Biochemist: The target is a DUF4136 domain-containing protein, with this sequence: MTYAKAVVSACLLLSLCQCDKVMSALKPAKAPPGPFAYTLRLDMTPAAAARMKEKDYHLNVHAFYYGRAVVPKAANADELNRIQLGYELNPFPADTRAMAMTGEGIDSRLFGQIEDEQPYVLITVYAVNRGNFENDMLTCNNYINQIAEVRKTAAVVRCHLQGEAG

The starting nanobody is: EVQLLESGGGLVQPGGSLRLSCAASGRNFSRLSFAWFRQAPGKERELVSEILNNGSARYADSVKGRFTISRDNSKNTLYLQMNSLKPEDTAVYYCNAQEPVGPRLKSYWGQGTLVTVSS

In silico complex, binder last:
């Protein structure tokens, strides 16, 4: 409430150039790489890339950070025995193909409750058009790996159009 | 909606082999992530295997080297090849799938298939 109102109010009180600066100041500053930061790359078919240009789309990247609970049915574990450590949800322009992921949402205080103190990430990528999810247009493979492995090799998510041959 | 149907369970002697299948109905098989779980009598459900996007699979220590997870996208089917079966592998085996729906994951479970390993 106060965040959104303050941002909108600042834009109304400032020139267009100042509004851009206010919005930039509200975005996370470029930080040094953290212990959980990694690169995500998209491998998008030519047809998918072309389709994304024809409409007013952007990409959302959702990273769910978790560990496998060492205590079965721990109160903070889900039905798959995963303890959520945090998440990242980042919008990107439709033509983005390489993304810096921060991992800053990972709550390392929970590491004693997860197997081998190993955090994992589950990444989903989906298209959004003016606030609506486009589940039926762009199909992207899920990506799951240990954070330690993702940091070595980057995550690669492959996307294609729904209905493409293959 | 995704529906999962496991098959391939049965009675087998120690040292034998079985291949479990999980047929996924519905759309967009390539968007799903999959795992096999099992639940032995009197025990909690446990992860057996999952497929990672970097081309590797992960296995519980108790099954490493004996079980192999794989998928066939042309048949919308997940498999678990189980070799060198032991009585300790006796359990109901469940297929699990997760579907991304916007910022959320929707989880689906099959009804399970019973594997009995007995002398």
């Amino acid at each position: 409430m106060t965040y959104a109102k303050a941002v909108v109010s600042a834009c109304l009180l400032l020139s267009l150039c100042q509004c851009d600066k206010v919005m930039s100041a509200l975005k996370p500053a470029k930080a040094p790489p953290g212990p959980f930061a990694y690169t995500l790359r998209l491998d998008m078919t030519p047809a998918a890339a072309a389709r994304m240009k024809e409409k007013d789309y952007h990409l959302n990247v959702h990273a769910f950070y978790y560990g496998r609970a060492v205590v079965p049915k721990a109160a903070n574990a889900d039905e798959l025995n995963r303890i959520q450590l945090g998440y990242e949800l980042n919008p990107f322009p439709a033509d983005t193909r390489a993304m810096a992921m921060t991992g800053e949402g990972i709550d390392s205080r929970l590491f004693g409750q997860i197997e081998d103190e190993q955090p994992y990430v589950l990444i989903t990528v989906y298209a959004v058009n003016r606030g609506n999810f486009e589940n039926d247009m762009l199909t992207c493979n899920n990506y799951i790996n240990q954070i330690a492995e993702v940091r070595k090799t980057a995550a690669v998510v492959r996307c294609h159009l729904q209905g493409e041959a293959g | 909606e995704v529906q999962l149907l496991e098959s391939g369970g049965g009675l087998v002697q120690p040292g034998g082999s079985l291949r479990l299948s999980c047929a996924a109905s519905g759309r967009n098989f390539s968007r799903l992530s999959f795992a096999w779980f099992r639940q032995a009598p009197g025990k909690e459900r446990e992860l057996v295997s999952e497929i990672l996007n970097n081309g590797s699979a992960r296995y519980a220590d108790s099954v490493k080297g004996r079980f192999t997870i794989s998928r066939d996208n042309s048949k919308n089917t997940l498999y678990l090849q189980m070799n060198s079966l032991k009585p300790e592998d006796t359990a109901v085996y469940y297929c699990n799938a997760q579907e991304p729906v916007g910022p959320r994951l929707k989880s689906y479970w099959g009804q399970g298939t019973l594997v009995t390993v007995s002398s």

Every structure and change in binding here is computed, not measured.

Judge the binder's arginine 31 to serine variant, numbering sequentially along each chain: does predicted binding drop?

Structural biologist: Yes, it drops. In CDR1, Arg31 rests against the target's Thr139 and makes a backbone hydrogen bond to Asn142. The variant has no reliable pose, but serine is probably too short to keep that packing. The parent sequence stays.

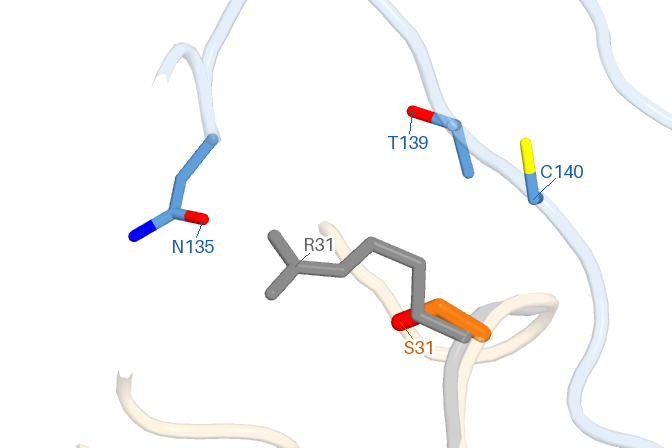
Arginine 31 to serine, overlaid on the parent pose near Asn135, Thr139 and Cys140, with the old side chain gray, the new one orange and target residues blue. Only one of the repeated predictions is pictured each time, with dashes for its possible hydrogen bonds; the text follows the consensus of the predictions, so the two can differ.

Biochemist: How would you describe the impact of proline 103 to isoleucine?

Structural biologist: Strongly negative, the prediction says, so it is discarded. Pro103 in CDR3 touches the target's Phe133 and hydrogen bonds through its backbone to His62. No dependable placement emerges with isoleucine, whose branched bulk may fit this spot poorly.

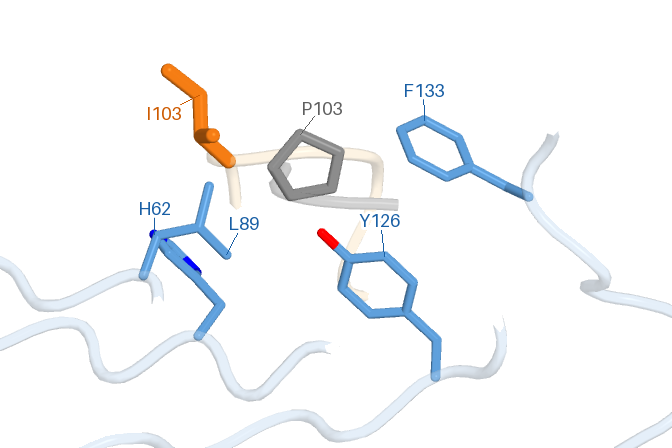
Proline 103 to isoleucine, overlaid on the parent pose near the target's His62, Tyr126 and Phe133.

Biochemist: Is predicted binding worse or better with arginine 58 to leucine?

Structural biologist: Worse, and the parent stands. Arg58 in CDR2 lies close to the target's Arg68, a repulsive pairing, but also hydrogen bonds to Tyr120. Leucine offers neither the charge nor the bond. Its pose is uncertain, so I can only infer that the bond outweighs the repulsion.

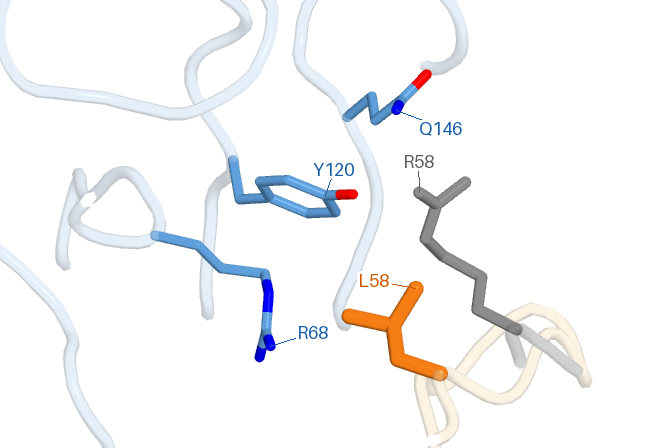
Arginine 58 to leucine, with the target's Arg68, Tyr120 and Gln146.

Biochemist: Does asparagine 53 to arginine leave the predicted affinity intact?

Structural biologist: No, it falls sharply, and we keep asparagine. This CDR2 residue nestles against the target's Asn142 and Tyr143, hydrogen bonding to the Asn142 backbone. The variant cannot be placed with confidence; arginine is probably too long for such close quarters.

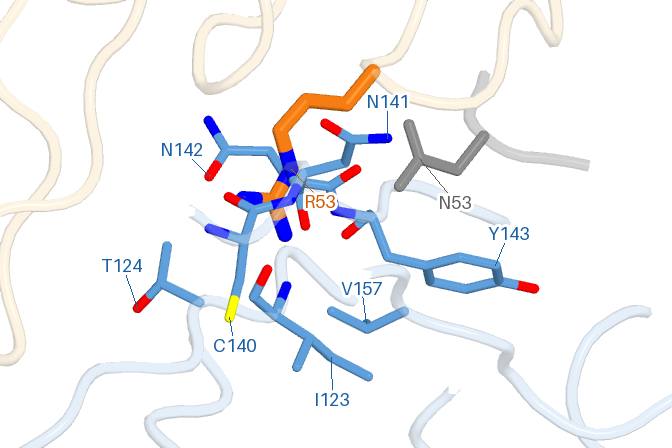
Asparagine 53 to arginine, overlaid on the parent pose near the target's Asn141, Asn142 and Tyr143.

Biochemist: What is your best estimate of whether serine 107 to tyrosine strengthens, weakens or preserves binding?

Structural biologist: Weakens, by this estimate, so serine stays. Ser107 in CDR3 hydrogen bonds to Glu79 in a target loop. Tyrosine also has a hydroxyl, but holds it much farther out, which may explain why no convincing pose appears.

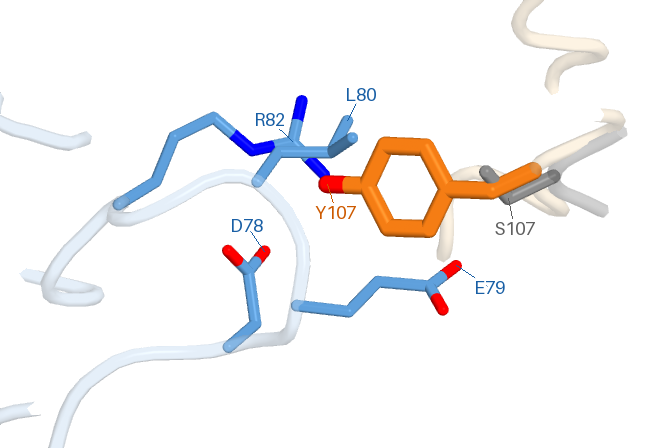
Serine 107 to tyrosine, overlaid on the parent pose near the target's Asp78, Glu79 and Leu80.

Biochemist: Judge the asparagine 54 to glutamate variant: does predicted binding drop?

Structural biologist: No, it climbs. Asn54 in CDR2 only grazes the target's Tyr143 and Asn145, whereas the longer, negative glutamate lies against Arg158 and forms a salt bridge, the likely source of the gain. Nearby, the binder's Leu52 gains a backbone-to-backbone hydrogen bond with Ile144, while Asn53 loses its contacts with Asn142. This becomes the parent sequence.

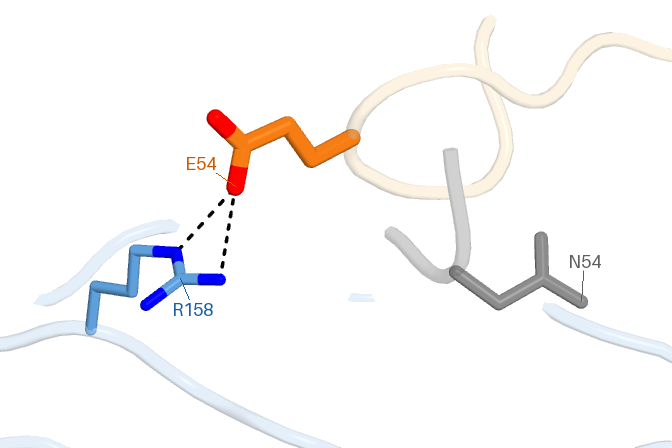
Asparagine 54 to glutamate beside the target's Arg158, with the old binder overlaid on the new pose.

Biochemist: How would you describe the combined impact of arginine 27 to leucine, leucine 52 to arginine, proline 100 to valine and glycine 102 to leucine?

Structural biologist: Negative, by the prediction, and none is kept. In CDR1, position 27 loses what is now just a light touch on the target's Asn135. Arg52 still packs and bonds with Ile144. In CDR3, position 100 trades Thr124 for Leu122, and Leu102 reaches His62, Tyr87 and Leu89, where glycine had no stable contact. But the binder shifts, breaking its salt bridges from Glu54 to Arg158 and from Arg58 to Glu115. That may outweigh the new packing, though no single mutation can be blamed.

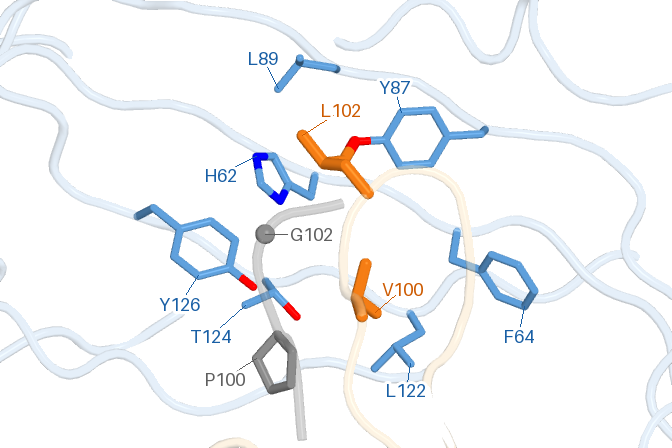
Proline 100 to valine and glycine 102 to leucine, with the target's His62, Tyr87, Leu89, Leu122 and Thr124.

Biochemist: Is predicted binding worse or better with asparagine 28 to threonine, arginine 58 to tryptophan, asparagine 96 to glutamate and glycine 102 to arginine together?

Structural biologist: Much worse, so the parent stands. There, Asn28 in CDR1 brushes the target's Thr139, Arg58 bonds with Glu115 and Tyr120, Asn96 in CDR3 leans on Leu80, and Gly102 has no lasting partner. The variant lacks a trustworthy pose. Losing Arg58's polar contacts or putting charge beside Leu80 could each hurt, but the effects cannot be separated.

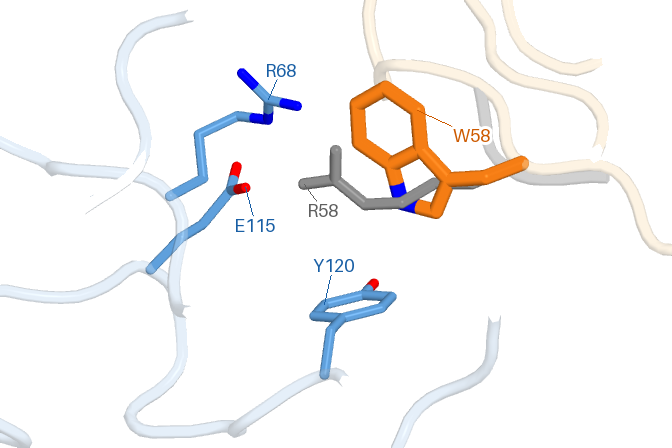
Arginine 58 to tryptophan, overlaid on the parent pose near the target's Arg68, Glu115 and Tyr120.

Biochemist: Does serine 107 to histidine leave the predicted affinity intact?

Structural biologist: No, it drops steeply, and the mutation is set aside. Serine's hydrogen bond to the target's Glu79 is again at stake, and again the pose is unresolved. Both histidine and tyrosine can donate hydrogen bonds, so ring size seems the likelier problem.

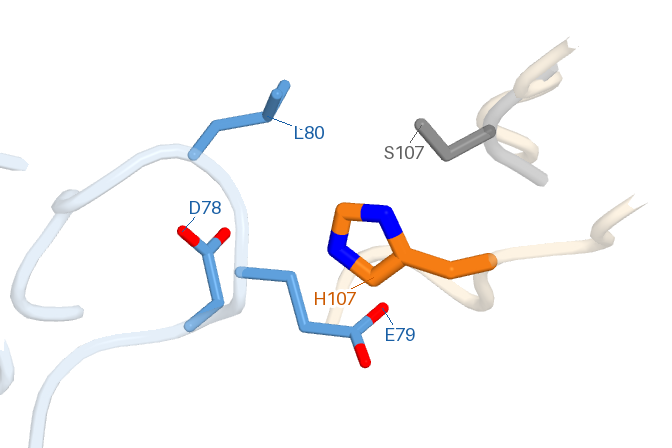
Serine 107 to histidine, with the target's Asp78, Glu79 and Leu80.

Biochemist: Would you estimate that leucine 52 to tyrosine strengthens, weakens or preserves binding?

Structural biologist: Weakens, by this estimate, so leucine stays. Tyrosine keeps the packing on the target's Ile144 and adds Tyr120, but loses the backbone pairing with Ile144. The binder's Asn53 regains its bond to Asn142, while Glu54 parts from Arg158. That bridge also broke in the variant carrying Arg52, suggesting that larger residues here displace CDR2.

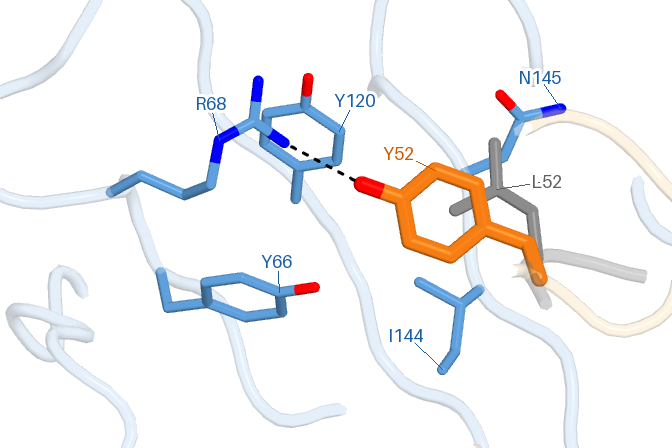
Leucine 52 to tyrosine, with the target's Tyr66, Tyr120 and Ile144.

Biochemist: Judge the asparagine 96 to aspartate variant: does predicted binding drop?

Structural biologist: Yes, heavily, and it is not kept. Asn96 sits against the target's Leu80, and aspartate yields no credible pose. The two side chains have nearly the same shape, so the cost probably comes from burying a negative charge against a hydrophobic residue. The earlier variant with Glu96 fits that reading.

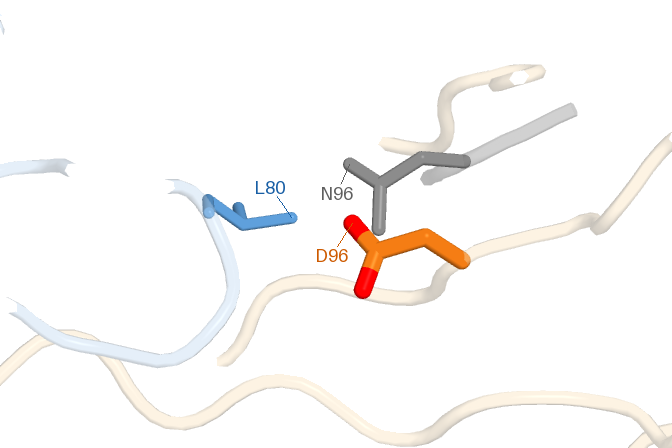
Asparagine 96 to aspartate, beside the target's Leu80.

Biochemist: How would you describe the impact of arginine 27 to leucine alone?

Structural biologist: Strongly negative in the model, so the parent remains. Arginine merely skims the target's Asn135, and leucine holds no contact. Yet the binder moves: its framework gains packing on Glu79 and Leu80, while CDR2 loses the Ile144 backbone pairing and its contacts with Tyr143 and Arg158. The local contacts do not explain so large an effect.

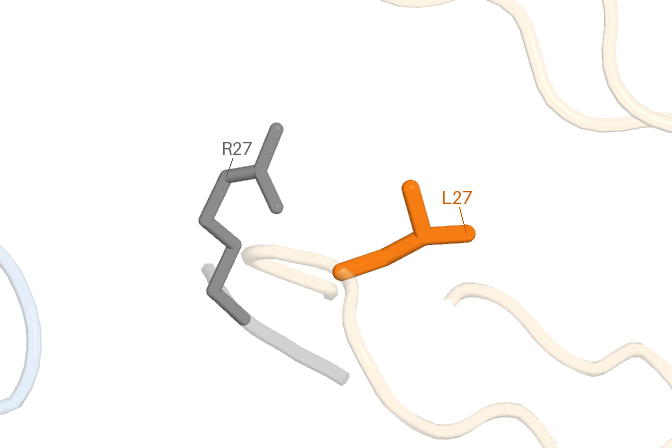
Arginine 27 to leucine, with the old binder overlaid on the new pose and no target residue close enough to draw.

Biochemist: Is predicted binding worse or better with glutamate 50 to valine?

Structural biologist: Worse, and glutamate stays. In this parent, Glu50 in CDR2 lightly touches the target's Tyr66, Arg68 and Ile144; valine keeps none of these. The binder shifts, gaining a salt bridge from its Arg31 to Glu134 but losing the same CDR2 contacts as in the previous variant. Glu50 bridges to Arg68 in the starting design, so its charge may help offset the neighboring arginines.

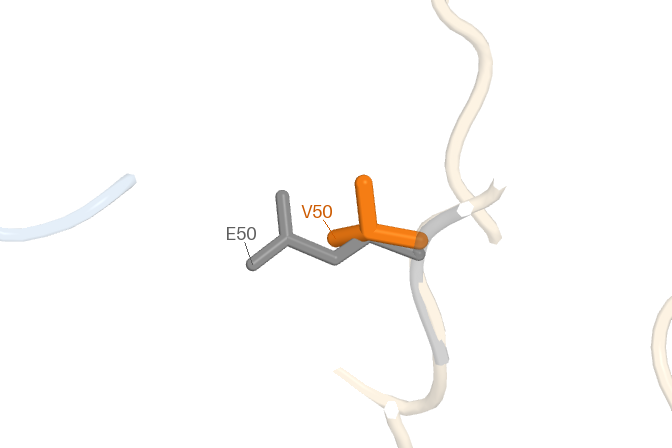
Glutamate 50 to valine, with the old binder overlaid on the new pose and no target residue close enough to draw.

Biochemist: Does proline 103 to serine leave the predicted affinity intact?

Structural biologist: Yes, it is about the same, so the parent is retained. Proline now only grazes the target's His62, while serine meets Tyr87 and makes a backbone hydrogen bond to Gln84. Elsewhere, the binder's Arg31 gains Thr124, but Arg58 loses Glu115 and Trp109 loses Leu80. The gains and losses seem to cancel.

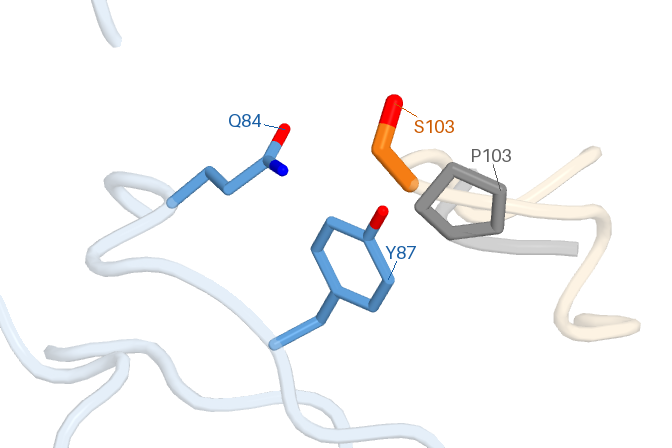
Proline 103 to serine near the target's Gln84 and Tyr87, with the old binder overlaid on the new pose.

Biochemist: What is your best estimate for arginine 27 to valine, serine 33 to alanine, glycine 55 to aspartate and proline 103 to glycine together?

Structural biologist: They strengthen binding, by this estimate, and all four enter the parent sequence. In CDR1, position 33 exchanges a hydrogen bond with the target's Asn142 for nonpolar packing on Leu122. Gly103, like serine, bonds through its backbone to Gln84, which proline, lacking an amide hydrogen, does not. Neither Val27 nor Asp55 in CDR2 has a steady partner. No mutation can take sole credit, though Arg27 is evidently dispensable in this combination.

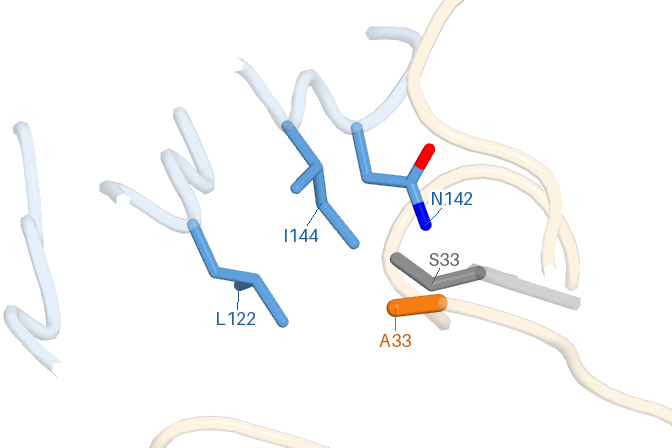
Serine 33 to alanine, with the target's Leu122, Asn142 and Ile144.

Biochemist: Judge the serine 30 to asparagine variant: does predicted binding drop?

Structural biologist: No, it rises, and the mutation is carried forward. Ser30 in CDR1 pairs backbone to backbone with the target's Asn142. Asparagine preserves that, packs against Thr139 and adds a hydrogen bond to Asn141. Its longer amide side chain appears to reach partners that serine cannot.

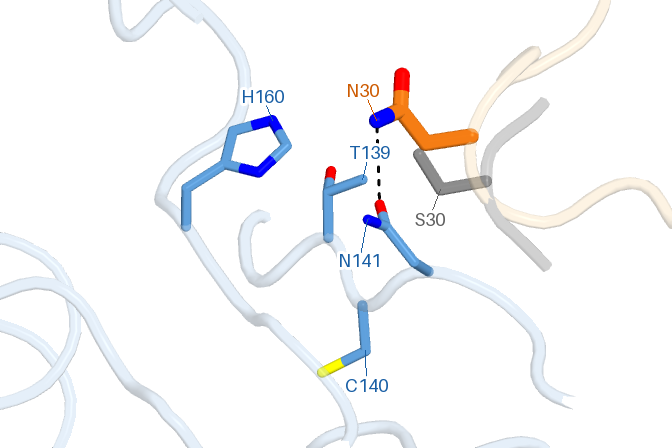
Serine 30 to asparagine, with the target's Thr139, Cys140 and Asn141.

Biochemist: How would you describe the impact of phenylalanine 34 to valine?

Structural biologist: Positive, by the prediction, so it is kept. Neither residue at this CDR1 position makes steady contact with the target, so the contacts offer no explanation. An effect on the binder's own packing is possible, but speculative.

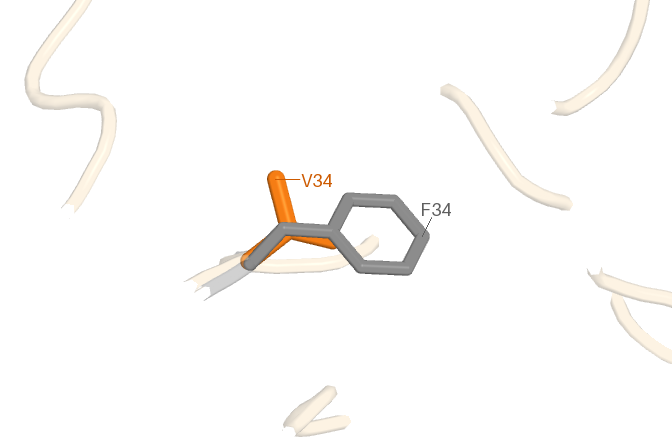
Phenylalanine 34 to valine, with no target residue close enough to draw.

Biochemist: Which design comes out best overall?

Structural biologist: This last variant, which has a confidently modelled interface and is predicted to bind far better than the start. It carries Val27, Asn30, Ala33, Val34, Glu54, Asp55 and Gly103, and reads: EVQLLESGGGLVQPGGSLRLSCAASGVNFNRLAVAWFRQAPGKERELVSEILNEDSARYADSVKGRFTISRDNSKNTLYLQMNSLKPEDTAVYYCNAQEPVGGRLKSYWGQGTLVTVSS

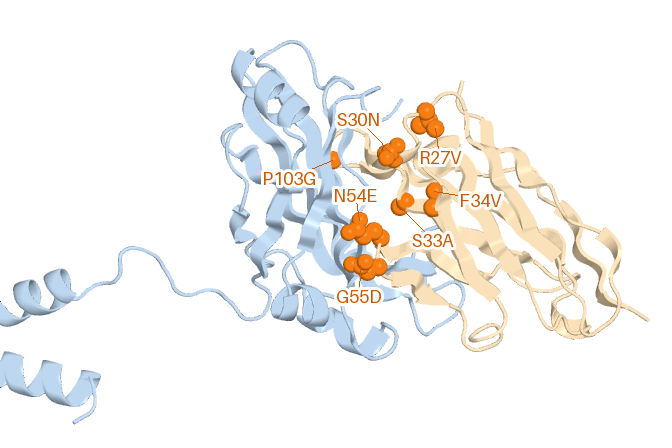
The final complex, with the target pale blue, the binder pale orange and side chains that differ from the start as orange spheres.

Biochemist: What does this target want from a binder?

Structural biologist: The predictions favor polar contacts and backbone pairing along the target's stretch from Thr139 to Ile144, supplied by the binder's Asn28, Asn30 and Asn53, with a medium-sized hydrophobic Leu52. They also favor complementary charges: Glu54 for the target's Arg158, Glu50 for Arg68, framework Glu44 for Lys73 and Arg31 for Asp136. Arg58 is preferred beside Tyr120, despite the nearby Arg68.

The target's Leu80 is covered by uncharged residues, the binder's Phe37, Asn96, Gln98 and Trp109, while Glu79 suits a small hydrogen bond donor at 107. The binder's Pro100 and Leu105 add nonpolar packing on Thr124, Phe64 and Leu122, and position 103 accepts small residues.

The predictions argue against rings at 107, negative charge at 96, larger residues at 52 or 53, isoleucine at 103 and leucine at 27. Above all, they disfavor new contacts that come at the price of CDR2's hold on the target's Ile144 and Arg158.